Interviewer: This site mixes acidic loops with hydrophobic side chains, so a binder has to displace water without leaving charged groups unpaired. It lies on an SRCR domain of human scavenger receptor cysteine-rich type 1 protein M160, and the binder is an antibody Fv.

The target is: LRLVDGNNSCSGRVEVKFQERWGTICDDGWNLNTAAVVCRQLGCPSSFISSGVVNSPAVLRPIWLDDILCQGNELALWNCRHRGWGNHDCSHNEDVTLTCY

The starting design is: VH: QVQLVQSGAEVKKPGASVKVSCKAFGYTFTRYFMHWVRQAPGQGLEWVGWITRKGRYTNYAQKFQGRVTMTRDTSISTAYMELSRLRSDDTAVYYCARFNNSYNSLDIWGQGTMVTVSS VL: DIQMTQSPSSVSASVGDRVTIACRASESIILGLNWYQQRPGKAPQLLIYANSRLQSGVPSRFSGSGSGTDFTLTINSLQPEDFATYYCQQFLGNVLTFGGGTKLEIK

Folding the sequences together gives this model.
Amino acid sequence: LRLVDGNNSCSGRVEVKFQERWGTICDDGWNLNTAAVVCRQLGCPSSFISSGVVNSPAVLRPIWLDDILCQGNELALWNCRHRGWGNHDCSHNEDVTLTCY
Amino acid sequence: QVQLVQSGAEVKKPGASVKVSCKAFGYTFTRYFMHWVRQAPGQGLEWVGWITRKGRYTNYAQKFQGRVTMTRDTSISTAYMELSRLRSDDTAVYYCARFNNSYNSLDIWGQGTMVTVSS
Amino acid sequence: DIQMTQSPSSVSASVGDRVTIACRASESIILGLNWYQQRPGKAPQLLIYANSRLQSGVPSRFSGSGSGTDFTLTINSLQPEDFATYYCQQFLGNVLTFGGGTKLEIK
């Protein structure tokens, strides 16, 4: 799990590593409850969270997670409900970004 | 202009069902969750539930579990809420509201649909 | 579920007054608190989001503040159109919760 292409280590596009490859997360089921799990898992501040989407030209990366729905208390992002790794109906113009404050 | 337009008022008898529609205009329907909120006469706002952007998942308030079904038809930009086994305390105005997931806010509201349950 | 308690439940005030409405959560609100205005016979409208940010078109006499469990909405120099019911709202655990509302009436 990492944030990339942001202003610091606690901001940017959300990426998760699966089977030795970094991939992105689609926003279809995404909400701030899920964003809070990411901020906490990374050891980032979470007093306020801003989340959105980016049109990523990273066509060489898979989209690993879609319809990810966390309660907010999970220890890791991949413990939340989701469609299974690599299952999505998205494109890279729906890649999730966030900033942990 | 961005707006949500709801179906008209309904009068129902106890035990019946009602289905309220909510048509979206002026924004990309599939980029937002839809919430439903009701308000009984003289009372506060009560959350009923939500449906995800493409309609794959729903979550309902505990008191409505088993009686409410939320759906959406992305081809006509319309969300629906169906409430079954109506009783007199279901008399309320039912609102649809667009959920902005960047701030967890209801930023656009429909005009409301009055549902009256009386014998 | 997180309980949202608003106080007072009603307040009477005059045009030009300053009014403060409180919202208290049973748990810390880390994903932002929002405020809505509902004029009589109308749908609610988003007034403030993310604790303190004004929705587009909202006059600057409205302000929001607070963090953690304690939040306030302040209206400086009340206008006739501000007599309405105000609700706070949060969304943690995939459950949306409103406060009970504060009715602001003309004195």

Designer: Every structure and outcome here is computed, and none is measured. Numbering runs sequentially along each chain, following no antibody scheme. Each variant is compared with the parent, the best design so far.

Interviewer: Can heavy-chain F33Y + light-chain F91A be regarded as beneficial for engaging the target?

Designer: No, it is predicted to be detrimental. It adds a hydroxyl in CDR-H1 and removes a ring from CDR-L3. Neither this variant nor the starting design docks reliably, so contacts cannot explain the result.

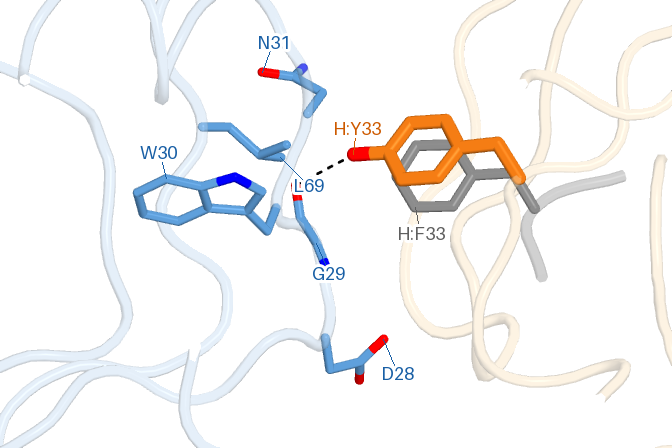
Heavy-chain F33Y near target G29, W30 and N31, with the old side chain gray, the new one orange and target residues blue. Here and below, any dashes link polar atoms that lie close in one sampled model; only those that persist from model to model count as bonds in the text.

Interviewer: Would you expect light-chain L92K to destabilise the complex?

Designer: Yes, the complex is predicted to be less stable. A positive charge replaces a hydrophobic side chain in CDR-L3, but the placement is too uncertain to say what it meets.

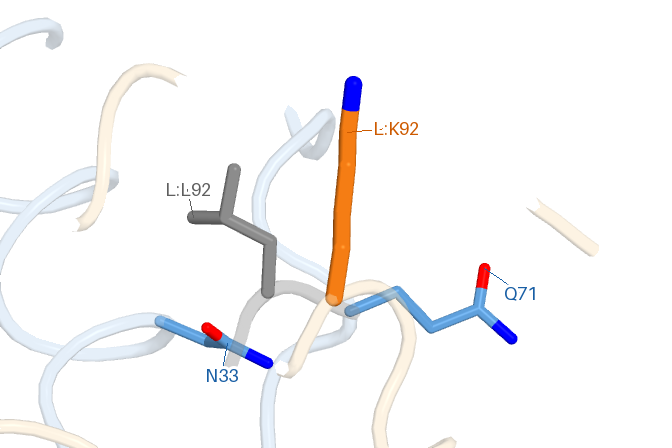
Light-chain L92K with target N33 and Q71.

Interviewer: Is it true, as my colleague thinks, that heavy-chain N101I + S102Y has poorer predicted binding than the parent?

Designer: Yes, the prediction agrees with your colleague. Neighbouring polar residues in CDR-H3 become more hydrophobic, and there is still no dependable binding geometry to show which mutation matters.

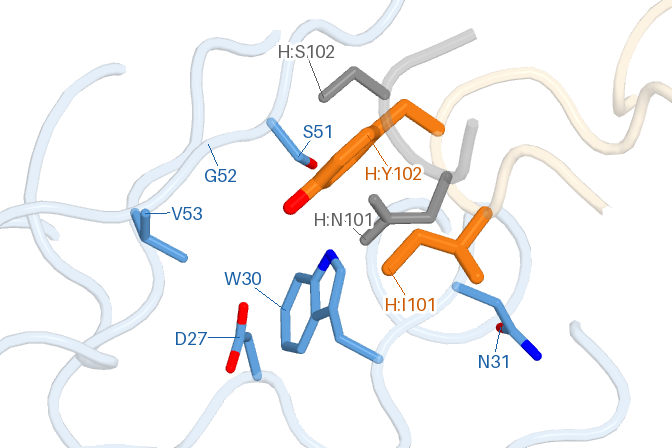
Heavy-chain N101I + S102Y with target D27, W30, N31 and S51.

Interviewer: Would heavy-chain S102T + light-chain G93Y be worth keeping?

Designer: Not especially; predicted binding barely changes. CDR-H3 gains a methyl group and CDR-L3 an aromatic ring, yet how the antibody sits remains unresolved. The starting design stays the parent.

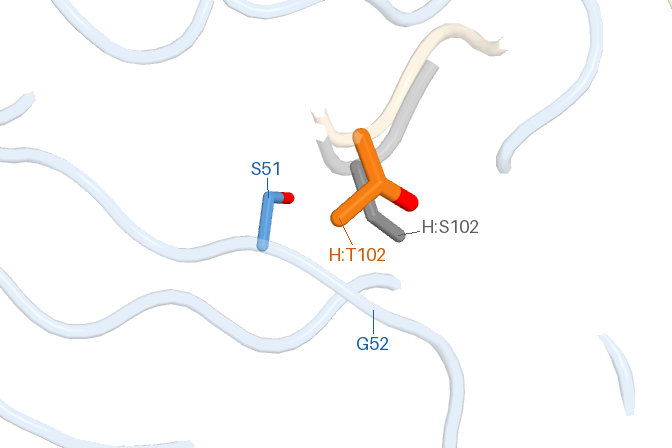
Heavy-chain S102T with target S51 and G52.

Interviewer: Should I worry that heavy-chain F33Y + light-chain L31I might wreck binding?

Designer: No, it is predicted to enhance it, and a credible pose emerges. Heavy-chain Y33 rests against target G29 and hydrogen-bonds to its backbone, a bond phenylalanine has no hydroxyl for. Light-chain I31, in CDR-L1, nestles against target L32, N33 and A36. Either could help settle the antibody, and both carry forward into the new parent.

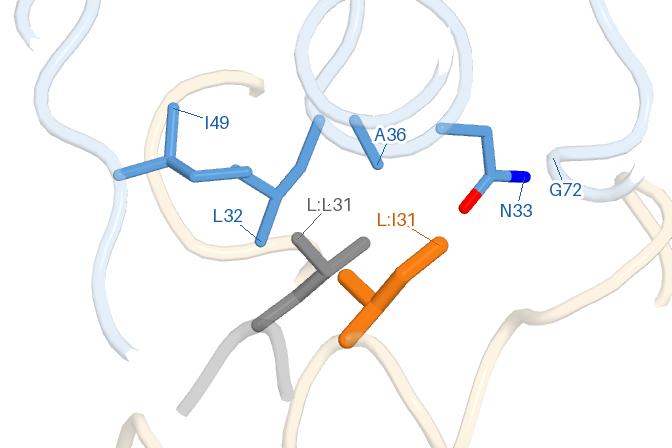
Light-chain L31I with target L32, N33 and A36.

Interviewer: Is light-chain R53F predicted to improve on that parent?

Designer: No, it is roughly equal. This CDR-L2 position lies against target F48 either way, suggesting that arginine's long side chain covers it about as well as a ring. Elsewhere, heavy-chain R53 gains a salt bridge to target D28, while heavy-chain Y33, S102 and N104 lose hydrogen bonds to the target backbone.

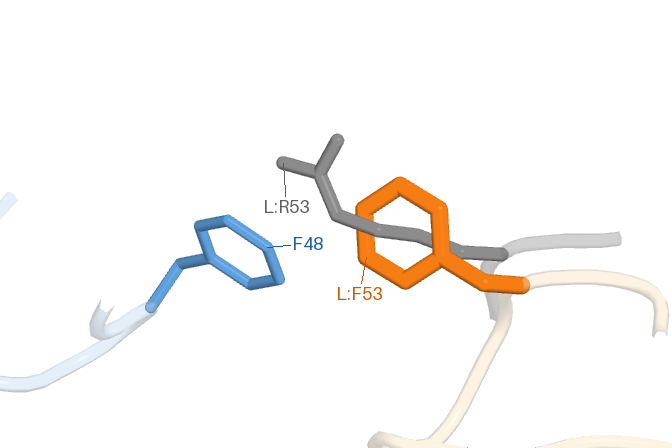
Light-chain R53F with target F48.

Interviewer: Can light-chain R53M + N94Y be considered beneficial?

Designer: No, it is predicted to be inconsequential. Light-chain M53 gives up the contact with target F48. In CDR-L3, N94 hydrogen-bonds to target N31, N33 and the C70 backbone, whereas tyrosine bonds to the target L69 backbone and covers L69, C70 and Q71. New packing, along with a salt bridge from heavy-chain R56 to target D66, may offset the losses.

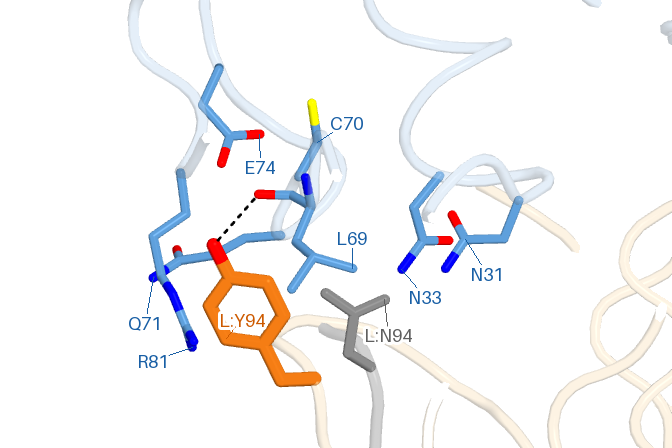
Light-chain N94Y with target N31, N33, L69, C70 and Q71.

Interviewer: Would you expect heavy-chain R53K + light-chain G93N to destabilise the complex?

Designer: No, modelled stability stays about the same. In CDR-H2, lysine keeps arginine's hydrogen bonds to the backbone of target D27 and W30, dropping the one to D28. Light-chain N93 retains glycine's bond to target Q71, which runs between backbones and needs no particular side chain. The parent stands.

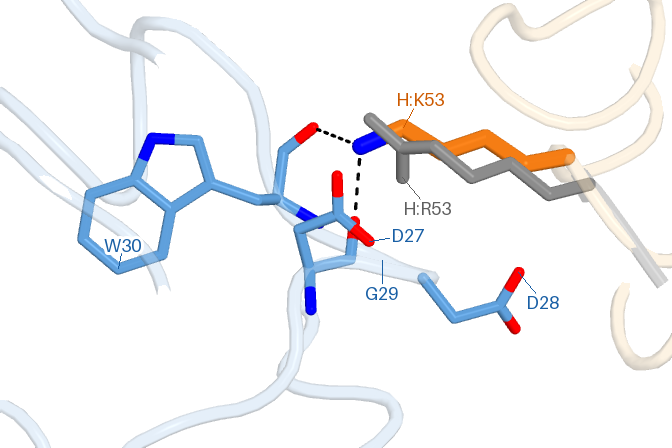
Heavy-chain R53K with target D27, D28 and W30.

Interviewer: My colleague expects heavy-chain Y57W + light-chain I31S to bind more poorly. Is that so?

Designer: Probably, though the prediction leaves some doubt. The CDR-H2 tryptophan keeps tyrosine's contacts with target D67, L69 and R81, adding H82 and a bond to the D67 backbone. Light-chain S31, however, only grazes the target, where isoleucine sits against L32, N33 and A36. That loss may outweigh the gain, and heavy-chain R56 also loses its salt bridge to target D89.

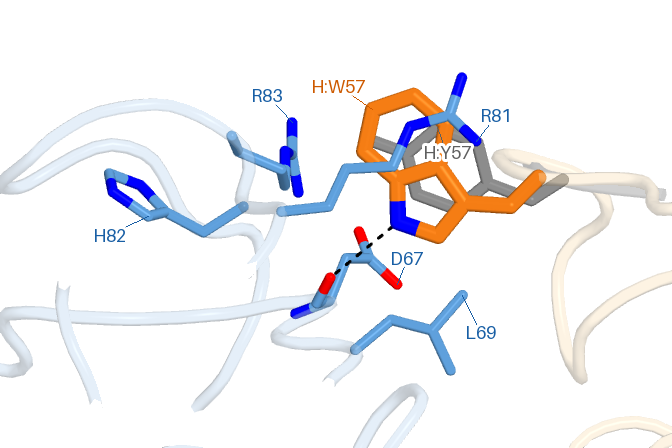
Heavy-chain Y57W with target D67, L69, R81 and H82.

Interviewer: If heavy-chain R53K + S102Y were adopted, would it be worth keeping?

Designer: Yes, predicted binding improves, and this becomes the parent. Heavy-chain S102 hydrogen-bonds to the backbone of target S51; tyrosine instead spreads across target W30, S51 and G52 and bonds to D27. Heavy-chain K53 trades some backbone bonds for a salt bridge to that same aspartate. A ring for the surface and partners for the carboxylate plausibly suit this patch, although neither mutation is tested alone.

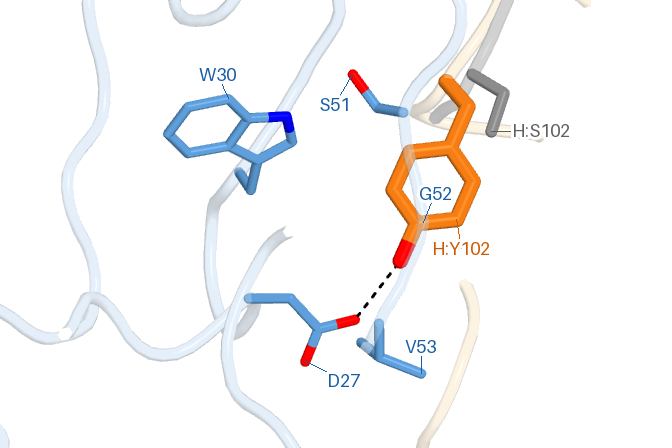
Heavy-chain S102Y with target D27, W30, S51 and G52.

Interviewer: I'm worried light-chain L92Y might wreck binding. Should I be?

Designer: Yes, in that binding is predicted to worsen. Leucine only brushes target N33, Q71 and G72, and tyrosine settles onto G72. Meanwhile, heavy-chain R56 loses its salt bridge to target D67, heavy-chain Y103 leaves target F48, and heavy-chain N104 loses its bond to target N33. Accommodating the ring may shift the wider interface.

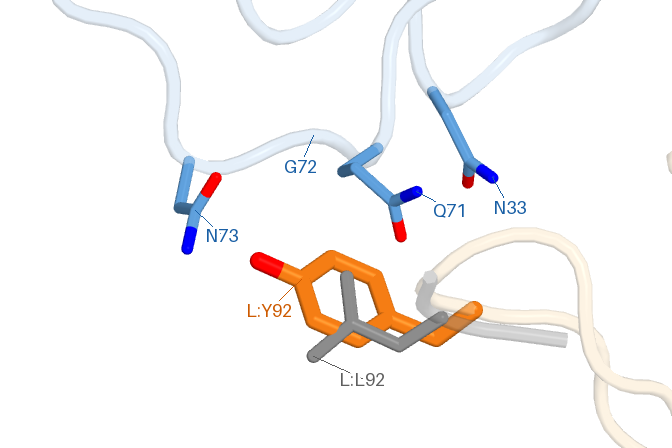
Light-chain L92Y with target N33, Q71 and G72.

Interviewer: Is heavy-chain K53N + N104Y predicted to be an improvement?

Designer: No, it is a large step backward, and the pose is no longer trustworthy. Neutral asparagine cannot replace lysine's salt bridge to target D27. In the parent's CDR-H3, N104 fits against target L32, bonding to its backbone and to N33, and tyrosine may be too bulky there. Either mutation could be responsible.

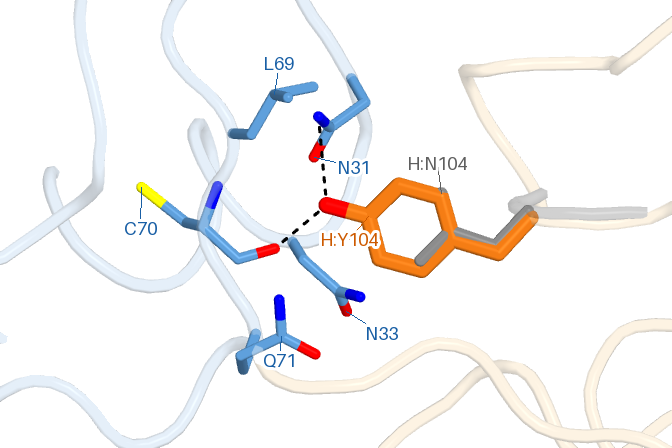
Heavy-chain N104Y, with the old binder laid onto the new pose, near target N31, N33 and L69.

Interviewer: Can heavy-chain Y57Q + Y103T be regarded as beneficial?

Designer: No, its predicted effect is negligible. Heavy-chain Y57 lies against target D67 and R81, and heavy-chain Y103 against target F48, while their replacements merely skim the surface. Those rings may be dispensable, or new contacts may compensate, including a salt bridge from heavy-chain R31 to target E94.

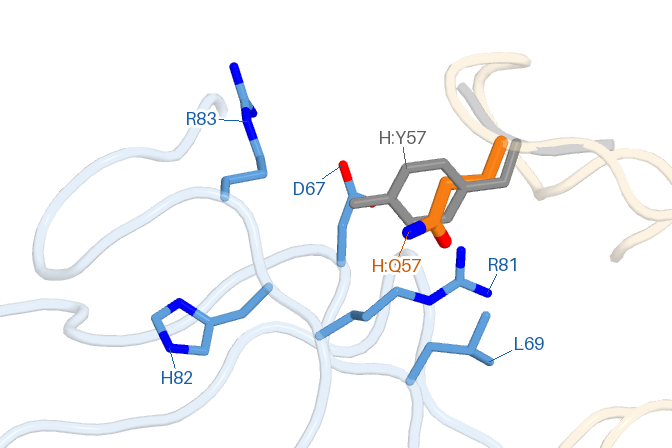
Heavy-chain Y57Q with target D67, L69 and R81.

Interviewer: Would you expect heavy-chain W50T to destabilise the complex?

Designer: Yes, destabilisation is predicted. This CDR-H2 tryptophan makes only glancing contact with target L69, and threonine has no lasting contact. Yet heavy-chain K54 stops packing against target D28, and heavy-chain R56 loses its salt bridge to target D67. My inference is that the large ring supports the surrounding loop.

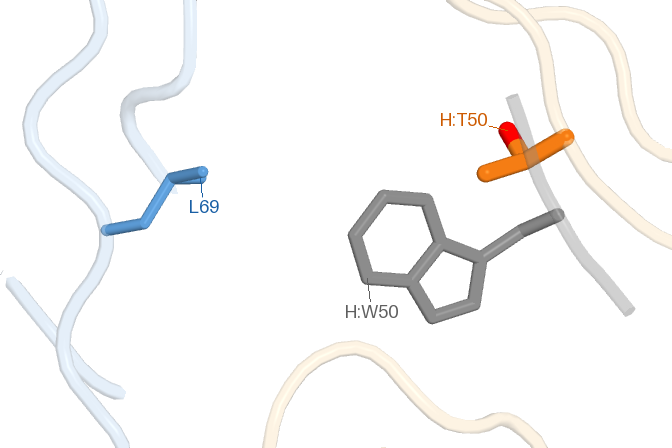
Heavy-chain W50T with target L69.

Interviewer: Does light-chain I31F + G93N have poorer predicted binding, as my colleague suspects?

Designer: Yes, it does. Phenylalanine extends isoleucine's contact with target L32 to N33 and A36, but light-chain N93 loses the backbone bond to target Q71, and heavy-chain N104 loses its bonds to target L32 and N33. The earlier G93N variant keeps that Q71 bond, so crowding by the ring is plausible, though the parents differ.

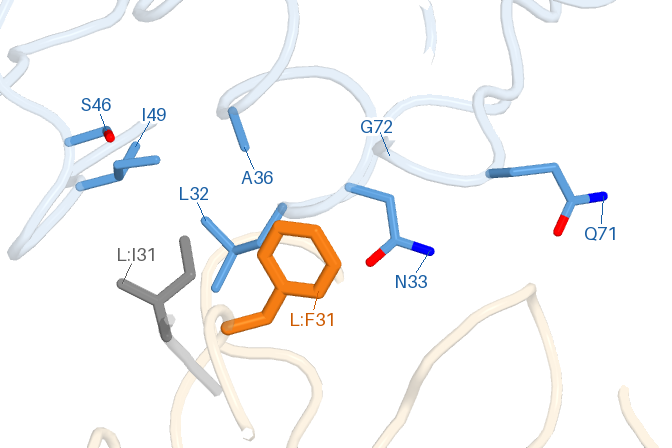
Light-chain I31F with target L32, N33 and A36.

Interviewer: Would heavy-chain N101I + light-chain L92K be worth keeping?

Designer: No, predicted binding declines sharply, leaving no reliable docking. Heavy-chain N101 lies along target W30 and N31 and hydrogen-bonds to the backbone of W30 and L32. Isoleucine lacks its amide and may fit that stretch badly, while lysine brings charge to a position with little target contact. Each mutation also appears in an earlier losing variant, so both remain suspects.

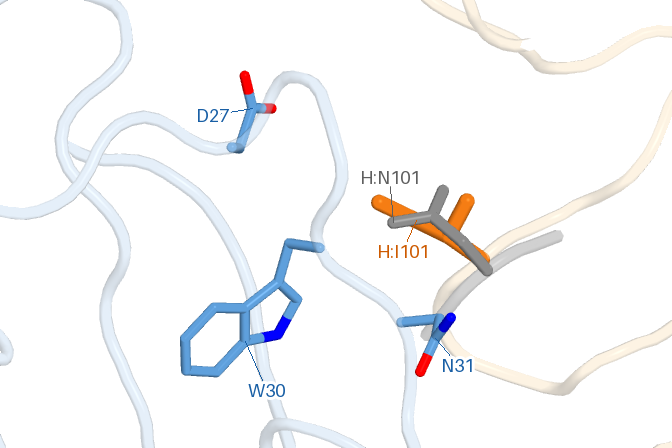
Heavy-chain N101I with target D27, W30 and N31.

Interviewer: Should I worry about what heavy-chain Y102P + light-chain N94Y does to binding?

Designer: Yes, it is predicted to be far worse, with no convincing pose. Proline removes the tyrosine that bonds to target D27 and covers W30, S51 and G52, and it may distort CDR-H3. Light-chain N94Y removes the amide serving target N31, N33 and C70. Its tolerance in an earlier pair points toward proline without proving it.

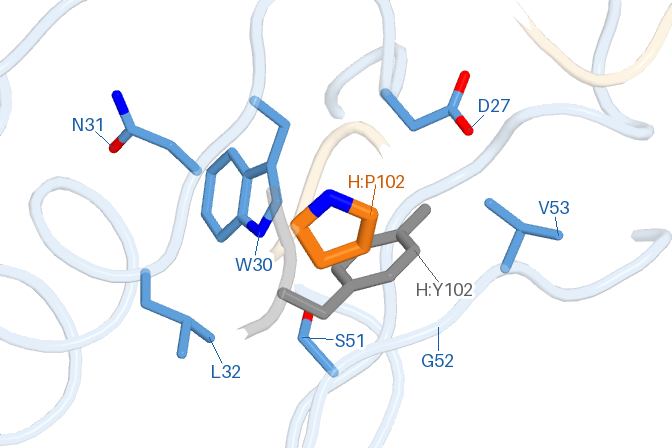
Heavy-chain Y102P with target D27, W30, S51 and G52.

Interviewer: Is light-chain I30S predicted to improve on the parent?

Designer: Yes, it is an improvement and carries forward. This CDR-L1 isoleucine scarcely reaches target S46, and serine makes no consistent contact, so contacts do not explain the gain. A small polar residue may simply suit the interface's edge.

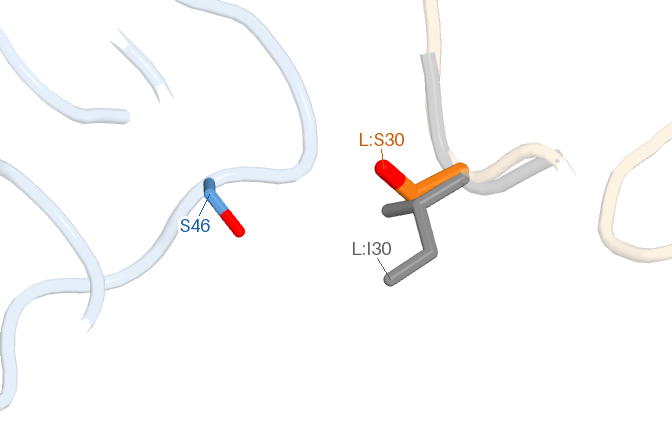
Light-chain I30S with target S46.

Interviewer: Which design comes out best overall?

Designer: The one carrying heavy-chain F33Y + R53K + S102Y and light-chain I30S + L31I. It is predicted to be far better than the start, with moderate confidence in its interface.

Its sequence is: VH: QVQLVQSGAEVKKPGASVKVSCKAFGYTFTRYYMHWVRQAPGQGLEWVGWITKKGRYTNYAQKFQGRVTMTRDTSISTAYMELSRLRSDDTAVYYCARFNNYYNSLDIWGQGTMVTVSS VL: DIQMTQSPSSVSASVGDRVTIACRASESISIGLNWYQQRPGKAPQLLIYANSRLQSGVPSRFSGSGSGTDFTLTINSLQPEDFATYYCQQFLGNVLTFGGGTKLEIK

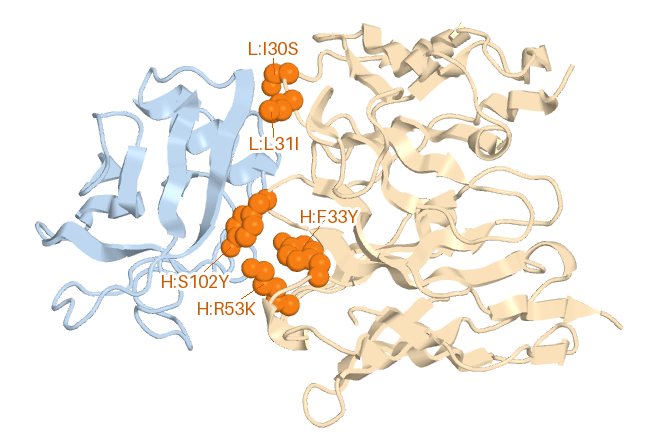
The whole final complex, with the target pale blue, the binder pale orange and side chains that differ from the start as orange spheres.

Interviewer: What does this target want from a binder?

Designer: The predictions favor positive charge facing its acidic loops. Heavy-chain K53 pairs with target D27, heavy-chain K54 with target D28, D89 and E94, and heavy-chain R56 with target D67 and D89. They also favor tyrosines that both pack and hydrogen-bond, with heavy-chain Y33 at target G29 and heavy-chain Y102 at target D27 and W30.

Along target W30 to N33, the preferred design uses compact hydrogen-bonding side chains, namely heavy-chain N101 and N104 and light-chain N94. A medium-sized hydrophobic residue, light-chain I31, meets target L32 and F48. Much of this rests on paired mutations, so individual contributions are inferred. Light-chain position 53 and heavy-chain positions 57 and 103 appear more forgiving.

The predictions favor keeping heavy-chain W50 large and light-chain position 30 small and polar, even though neither has much contact with the target. They argue against lysine or tyrosine at light-chain position 92 and, less directly, against putting proline in CDR-H3 or replacing its contacting asparagines with bulky, more hydrophobic residues. Extra local packing is not favored when it costs hydrogen bonds and salt bridges elsewhere.